Reading a nanobody interface with an Asp23 family protein

The starting design is a nanobody modelled against a cell envelope-related Asp23 family protein from Kroppenstedtia, with its CDR3 loop lying along a target strand.

Target: MGAPEREVQGALEAAVAAAAANTEGIQKVTGCEVEVKSPESLVREGERAVTVRLKMVVEYGANIPEVGKRVAGGVRQTIFRISGWGLSEIVLEVEDVYLPDHTAEEGPEKG

Starting nanobody: QVQLQESGGGLVQAGGSLRLSCAASGSIPSSLYMGWYRQAPGKEREFVAGISRDGSTYYADSVKGRFTISRDNAKNTVYLQMNSLKPEDTAVYYCAVYWILTLGDGDVTLVIIDYWGQGTQVTVSS

This is the structural model for those sequences.
Amino acid sequence: MGAPEREVQGALEAAVAAAAANTEGIQKVTGCEVEVKSPESLVREGERAVTVRLKMVVEYGANIPEVGKRVAGGVRQTIFRISGWGLSEIVLEVEDVYLPDHTAEEGPEKG
Amino acid sequence: QVQLQESGGGLVQAGGSLRLSCAASGSIPSSLYMGWYRQAPGKEREFVAGISRDGSTYYADSVKGRFTISRDNAKNTVYLQMNSLKPEDTAVYYCAVYWILTLGDGDVTLVIIDYWGQGTQVTVSS
């Protein structure tokens, strides 16, 4: 009923957050929400779509679009391995950029 | 670094109009979109409208026909004209800079929200 799906959704959120946090260019993940779209929204029998919202801190100098693609790829694979479901949309919210606070070695500070 | 400053919010009666502005300081990369999100009390931020660098516009269904997004490239500024306002439009409106990308085969939409403004309050009374 609702409890087994909530347990899968919780496992997905934990695994998705871990996959994102382990991605090159990511300092840490500060938020993760996973939503499983209802079958009545998709009309196809047995099909389920997952949307993900992540909040993250990226490393200074990271190429944001490329890091985002890496995160999205890892998250897609993680969702498929755990649930067999597909990722349809992922929203990545960059909350901050990690700055190593050593001004003498890295030139002028930004942000 | 890009910094965003919103202005133009306020209190207006239902049916009224407001025009929001978002001025960007610094260089905006050519591949970025600018747009507006809003957050009502107790709700998540939601997309309102966006405009690409080439001028293509995008709107949430709830605001189509009532809101118009535009940009002035010389001033690095994006505007949101809000007409026929409803109490349901009450929210803090945030300017954002973001990418919209797809993964390999086009099956996955990736949205990356890179910068947010401080927000401007819009209150629509009945």

Numbering is sequential along each chain, not by an antibody scheme. Binder T109, V111 and I113 form backbone hydrogen bonds with target S88, I90, L92 and V94. Binder W99, L101, L103, V108, L110 and I112 rest against the neighboring helical surface, strand or loop. In the framework, W116 hydrogen-bonds to target E93, and E44 lies near the like-charged target E33.

All structures and binding effects here are computed, so experiments might disagree. Each candidate mutates the running best, initially the starting design, and is compared with it. Mutations are in the binder's CDR3 unless noted.

How does D107E/T109L/I113L fare?

Prediction: It is predicted to bind worse. No reliable pose emerges, so the cause is unclear. T109 and I113 pair with the target strand, and leucine lacks their beta branching, which generally favors an extended backbone.

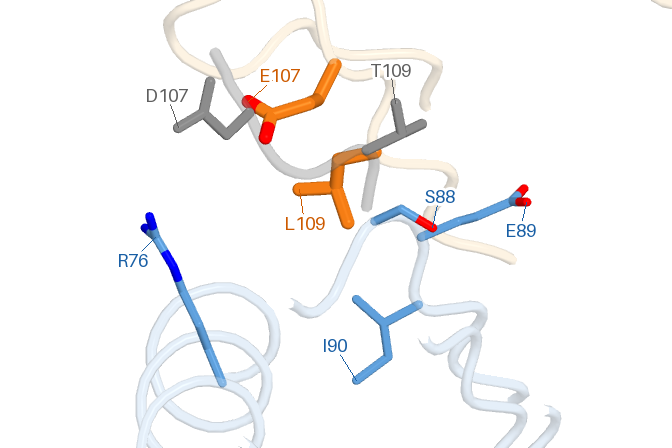
T109L and D107E, overlaid on the earlier pose near target R76, S88, E89 and I90, with old side chains gray, new ones orange and target residues blue. Each close-up shows one of several predicted models, with close polar atoms joined by dashes; the text goes by what most predictions agree on, which may be fewer bonds.

What happens with L101F/D107N/L110R?

Prediction: Predicted affinity is far lower. The model cannot place this binder with confidence. L110 sits among target G68, K69, A72, I90 and L92, a largely nonpolar pocket that probably suits a charged arginine poorly.

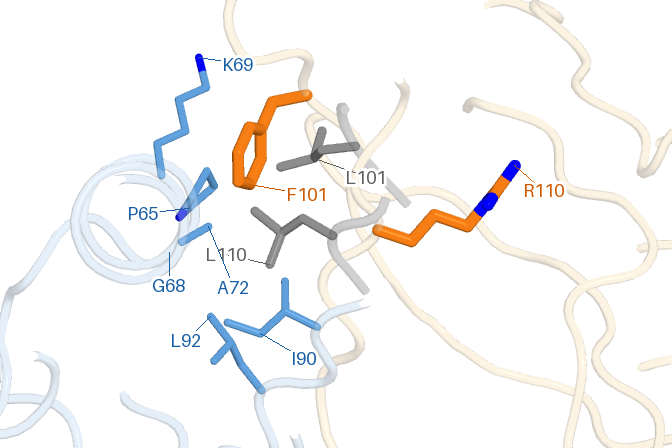
L110R and L101F with target P65, G68, K69, A72, I90 and L92.

What about D105F/I112W?

Prediction: This is a much poorer predicted binder. Its pose is uncertain. D105 has no lasting target contact, whereas I112 fits against target I64 and L92, so crowding by tryptophan is a plausible cause.

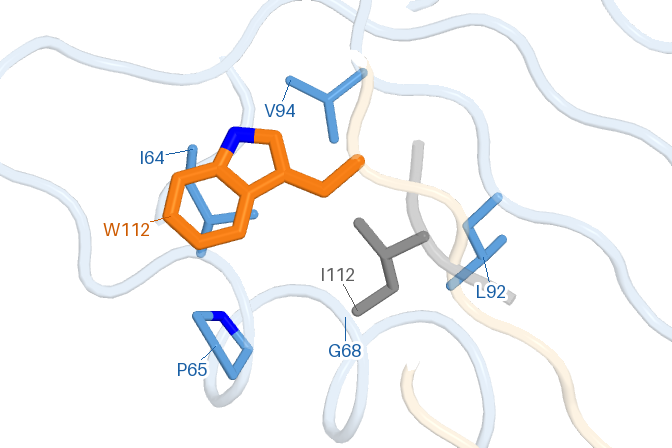
I112W with target I64, P65, G68, L92 and V94.

How does V108I/V111K/D114L compare?

Prediction: It is predicted to bind far better and becomes the running best. I108 keeps valine's contacts with target R76 and L87. K111 preserves the backbone pairing and adds a salt bridge to target E89. L114 settles against target I64 and V94, nonpolar residues that aspartate only grazed. Any of these may contribute, and the gain comes despite L101 losing target P65 and both L103 and L110 losing target A72.

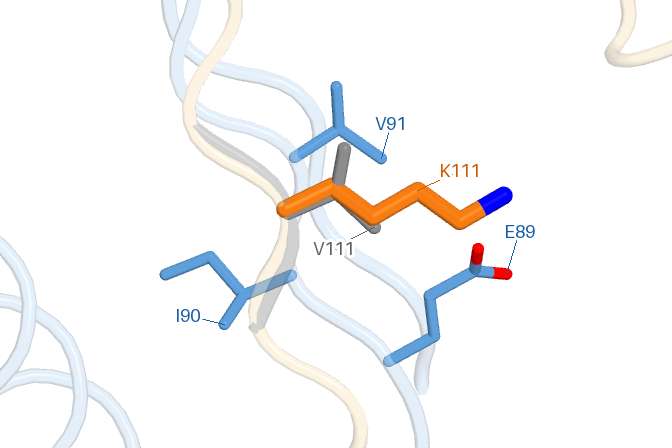
V111K with target E89, I90 and V91.

What follows from P29S/L101F, which reaches into CDR1?

Prediction: Predicted affinity is higher, making this the running best. F101 spans target P65 and K69, where leucine reached only K69, and L110 regains target A72. The broad ring likely covers the helix better. Position 29 stays out of steady contact, though an indirect effect is possible.

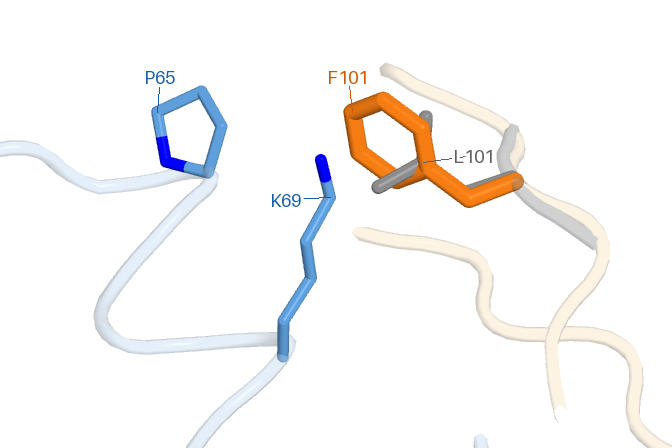
L101F with target P65 and K69.

What does F101W/T109K do?

Prediction: Predicted affinity is about the same, and the running best stands. W101 keeps target P65 and K69, while K109 retains its backbone bonds and forms a salt bridge with target E89. L110 loses target G68 and A72, perhaps offsetting that addition.

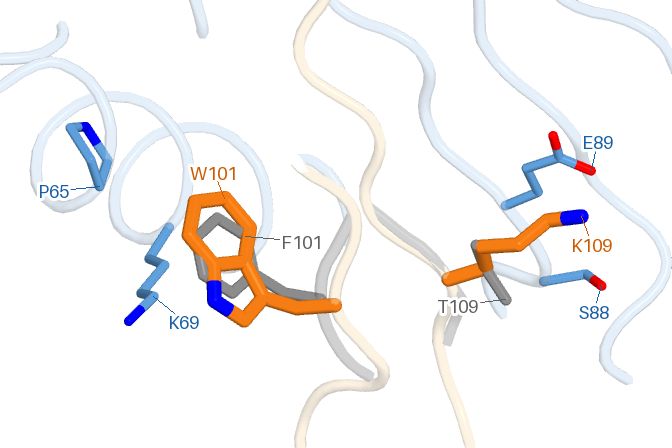
T109K and F101W with target P65, K69, S88 and E89.

How does I108Y/L110H/I112W turn out?

Prediction: It is predicted to bind much worse. The pose shifts: Y108 leaves target R76 and L87, H110 moves from the helix toward target L87 and E89, and T109 loses its backbone bond to target S88. W112 touches a wider patch, including target M56, V58 and V67, but accommodating such bulk may displace the loop.

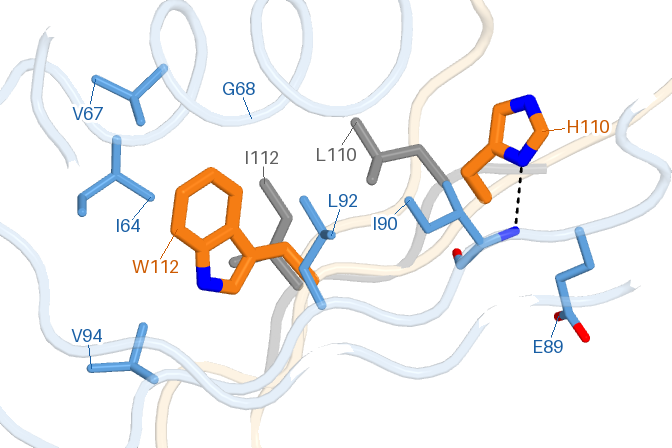
I112W and L110H with target I64, V67, G68, E89, I90, L92 and V94.

What is the effect of K111L/I113P?

Prediction: Predicted affinity is far lower. In a different pose, L111 pairs with target L92 and V94, formerly the partners of I113, while P113 only brushes V94. Proline lacks a backbone amide hydrogen, which could explain the slipped pairing.

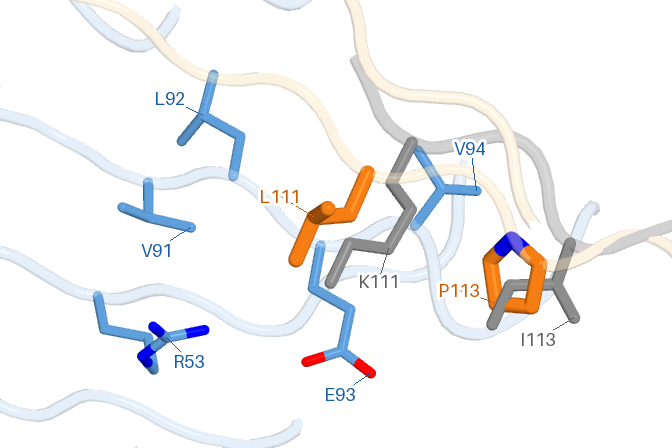
K111L and I113P, with the old binder overlaid on the new pose, near target R53, V91, L92, E93 and V94.

Where does L103Q/I108L/L114K land?

Prediction: It is a poorer predicted binder. L108 gives up target R76, K114 trades target V94 for I64, and W116 loses its hydrogen bond to target E93. Q103 meeting target K69 and a new salt bridge from D107 to target R76 apparently do not compensate.

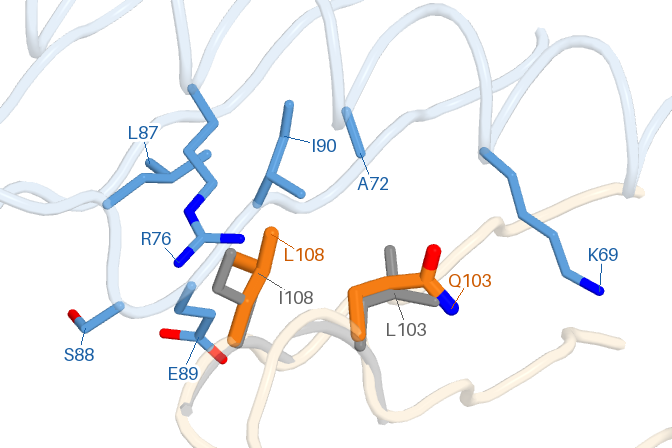
I108L and L103Q with target K69, A72, R76, L87, S88, E89 and I90.

And F101M/L110I?

Prediction: Predicted affinity is lower. M101 keeps target P65 and K69, but I110 misses target G68 and L92. Isoleucine is as hydrophobic as leucine, so shape may matter in this pocket, although losing the ring at 101 could also cost something.

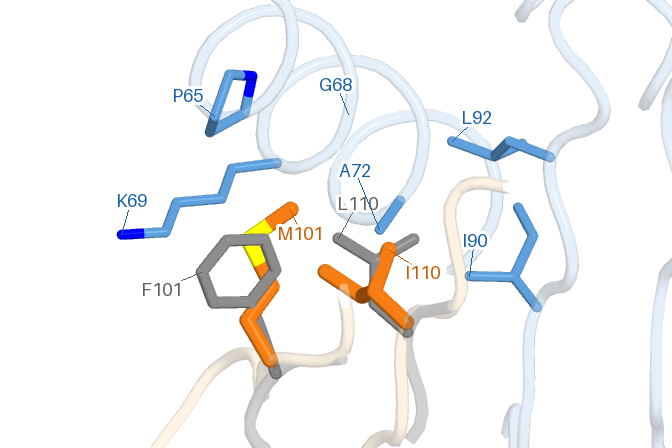
L110I and F101M with target P65, G68, K69, A72, I90 and L92.

How does L103I/D107Y/L110T perform?

Prediction: The candidate is predicted to bind worse. I103 meets target A72 and Y107 stays peripheral, but F101 loses target P65. T110 retains only target I90, suggesting that a short, polar side chain underfills the pocket.

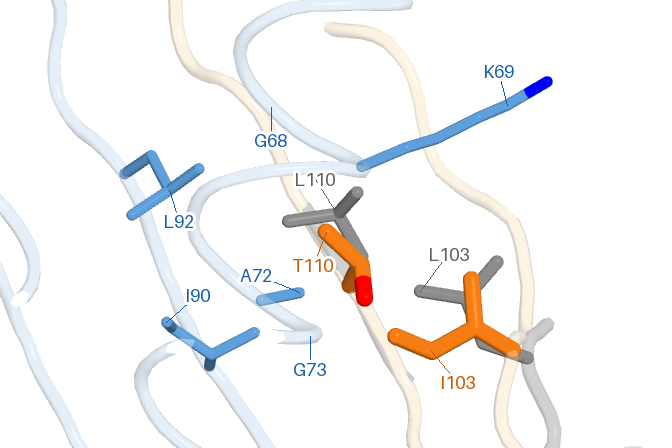
L110T and L103I with target G68, K69, A72, I90 and L92.

What comes of T102D/D105P?

Prediction: Predicted affinity is essentially unchanged, so neither mutation is kept. Neither position steadily touches the target before or after, which likely explains why a new charge and a rigid proline are tolerated.

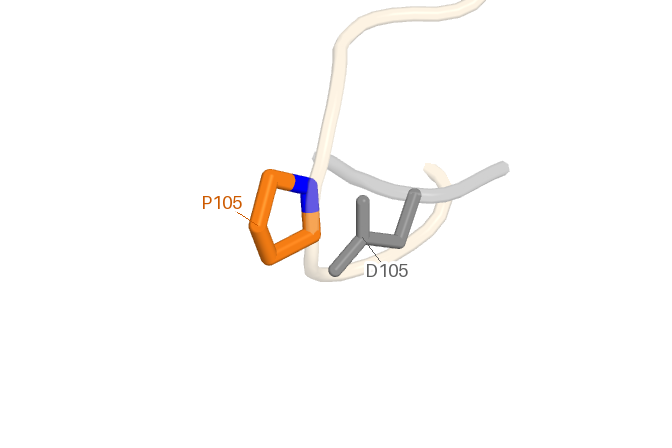
D105P, with no target residue near enough to draw.

What about F101W/D107Y/L110F?

Prediction: It is a far poorer predicted binder. No dependable pose is found. W101 was tolerated alongside T109K, so suspicion falls more on F110, whose rigid ring may not fit leucine's pocket. Y107 is not excluded.

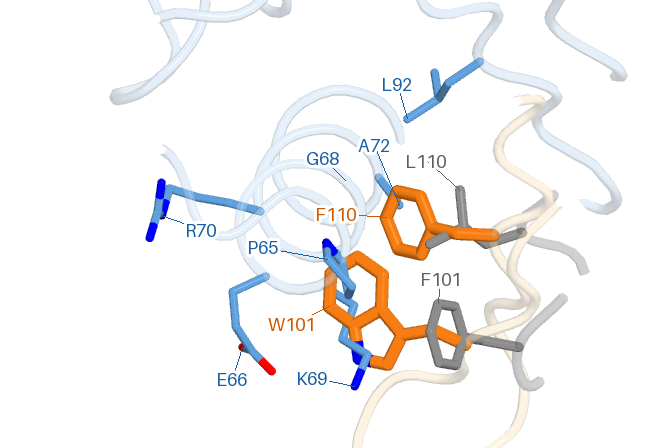
L110F and F101W, overlaid on the earlier pose, near target P65, G68, K69, A72 and L92.

How does L110S/K111E compare?

Prediction: Predicted affinity is much lower. The binder's placement is unresolved. Serine would leave the pocket largely empty, and glutamate would bring negative charge near the acidic target E89 and E93.

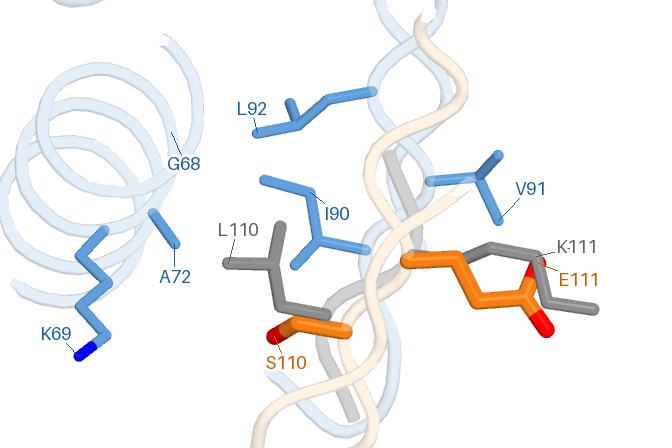
K111E and L110S with target G68, K69, A72, I90, V91 and L92.

What happens with I113T/L114I?

Prediction: It is predicted to bind far worse. T113 keeps the backbone bonds but loses isoleucine's packing against target V91 and E93, and W116 loses its hydrogen bond to that E93. Although I114 adds target I64 and V97, strand pairing seems to need side-chain cover as well.

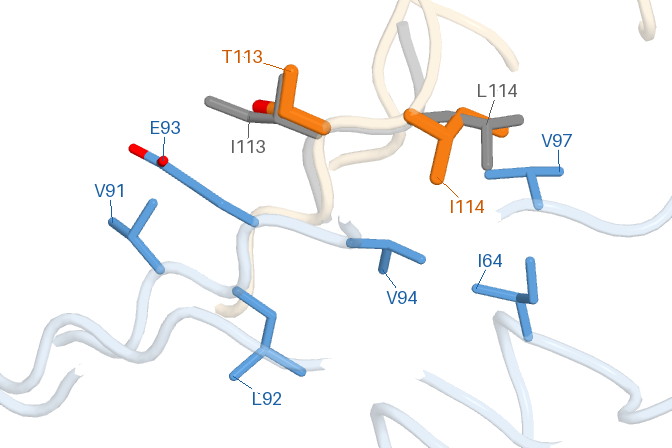
I113T and L114I with target I64, V91, L92, E93, V94 and V97.

How does D107Y/I108V/I112L fare?

Prediction: The result is a much poorer predicted binder. V108 loses target R76, while Y107 reaches target R48 and L112 adds target I64 to L92. These modest contact changes do not account for so large a drop.

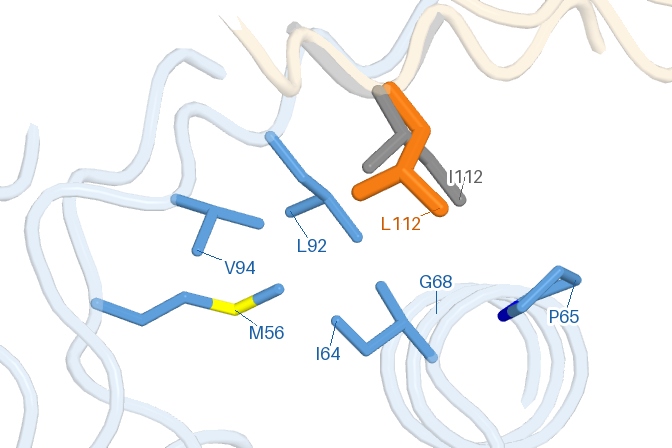
I112L with target M56, I64, P65, G68, L92 and V94.

What does F101I/T109I/I112L do?

Prediction: Predicted affinity is far lower. I101 loses target P65 and L110 loses target A72, though I109 keeps its backbone bonds and touches target E89. L112 again reaches target I64. Its presence in both large drops hints that isoleucine's shape matters here, without isolating it.

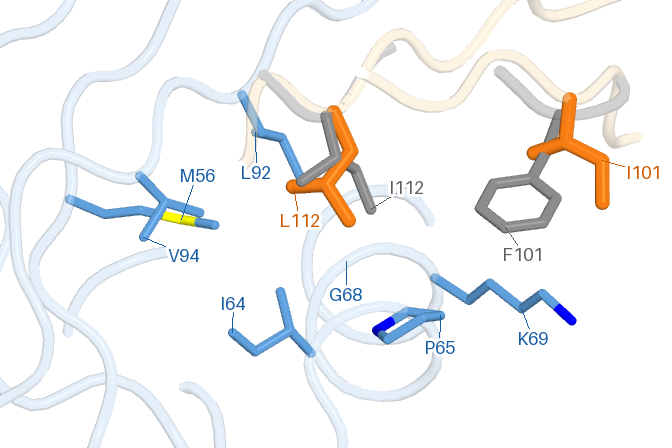
I112L and F101I with target M56, I64, P65, G68, K69, L92 and V94.

What is the effect of F101L/L114S?

Prediction: It is predicted to bind much worse. Back to leucine, position 101 loses target P65 again. S114 still touches target V94 but offers little nonpolar surface, and both I113's packing on target E93 and W116's hydrogen bond to it disappear. Weaker support at both ends of the loop is a likely explanation.

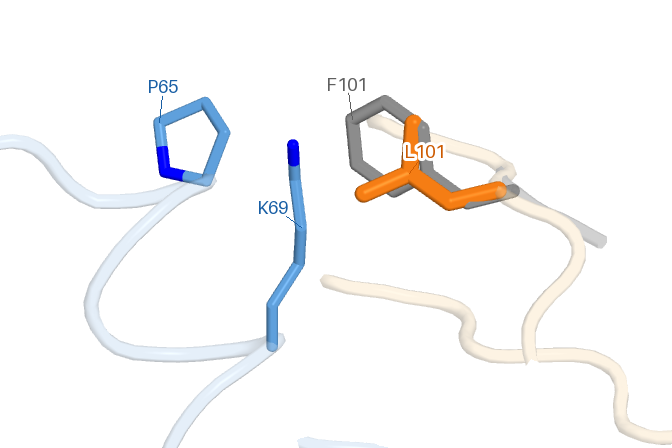
F101L with target P65 and K69.

The overall best carries P29S/L101F/V108I/V111K/D114L. It has a confidently modelled interface and is predicted to bind far better than the starting design.

Final nanobody: QVQLQESGGGLVQAGGSLRLSCAASGSISSSLYMGWYRQAPGKEREFVAGISRDGSTYYADSVKGRFTISRDNAKNTVYLQMNSLKPEDTAVYYCAVYWIFTLGDGDITLKIILYWGQGTQVTVSS

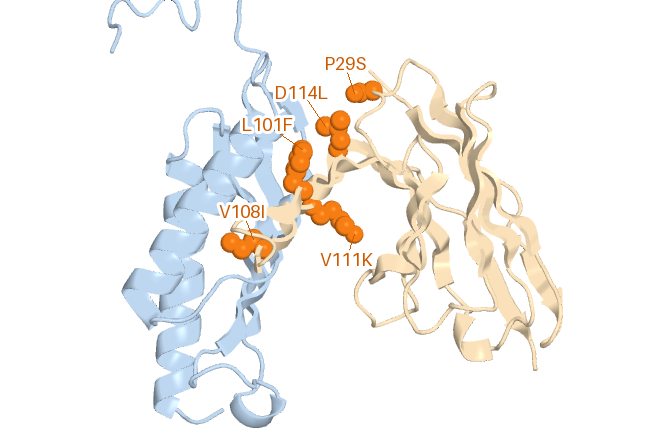
The final complex, with the target pale blue, the binder pale orange and side chains that differ from the start as orange spheres.

For this target, the predictions favor a CDR3 that pairs with the strand through the backbone at binder positions 109, 111 and 113 and covers the adjoining nonpolar surface. They favor leucine at 110, between helix and strand, and isoleucine at 112 against target L92 and at 113 over target V91 and E93. Every candidate replacing any of these has lower predicted affinity, though always alongside other mutations.

Around that core, they favor an aromatic ring at 101 over target P65 and K69, isoleucine at 108 against target R76 and L87, leucine at 114 on target V94, and W116 hydrogen-bonded to target E93. Lysine suits 111, but its salt bridge to target E89 is absent from the final model and may not explain the gain. Positions 102 and 105 appear permissive. The changes to avoid are charged, small polar or aromatic side chains at 110, extra bulk at 112 and proline in the paired strand. Even swaps between leucine and isoleucine deserve caution.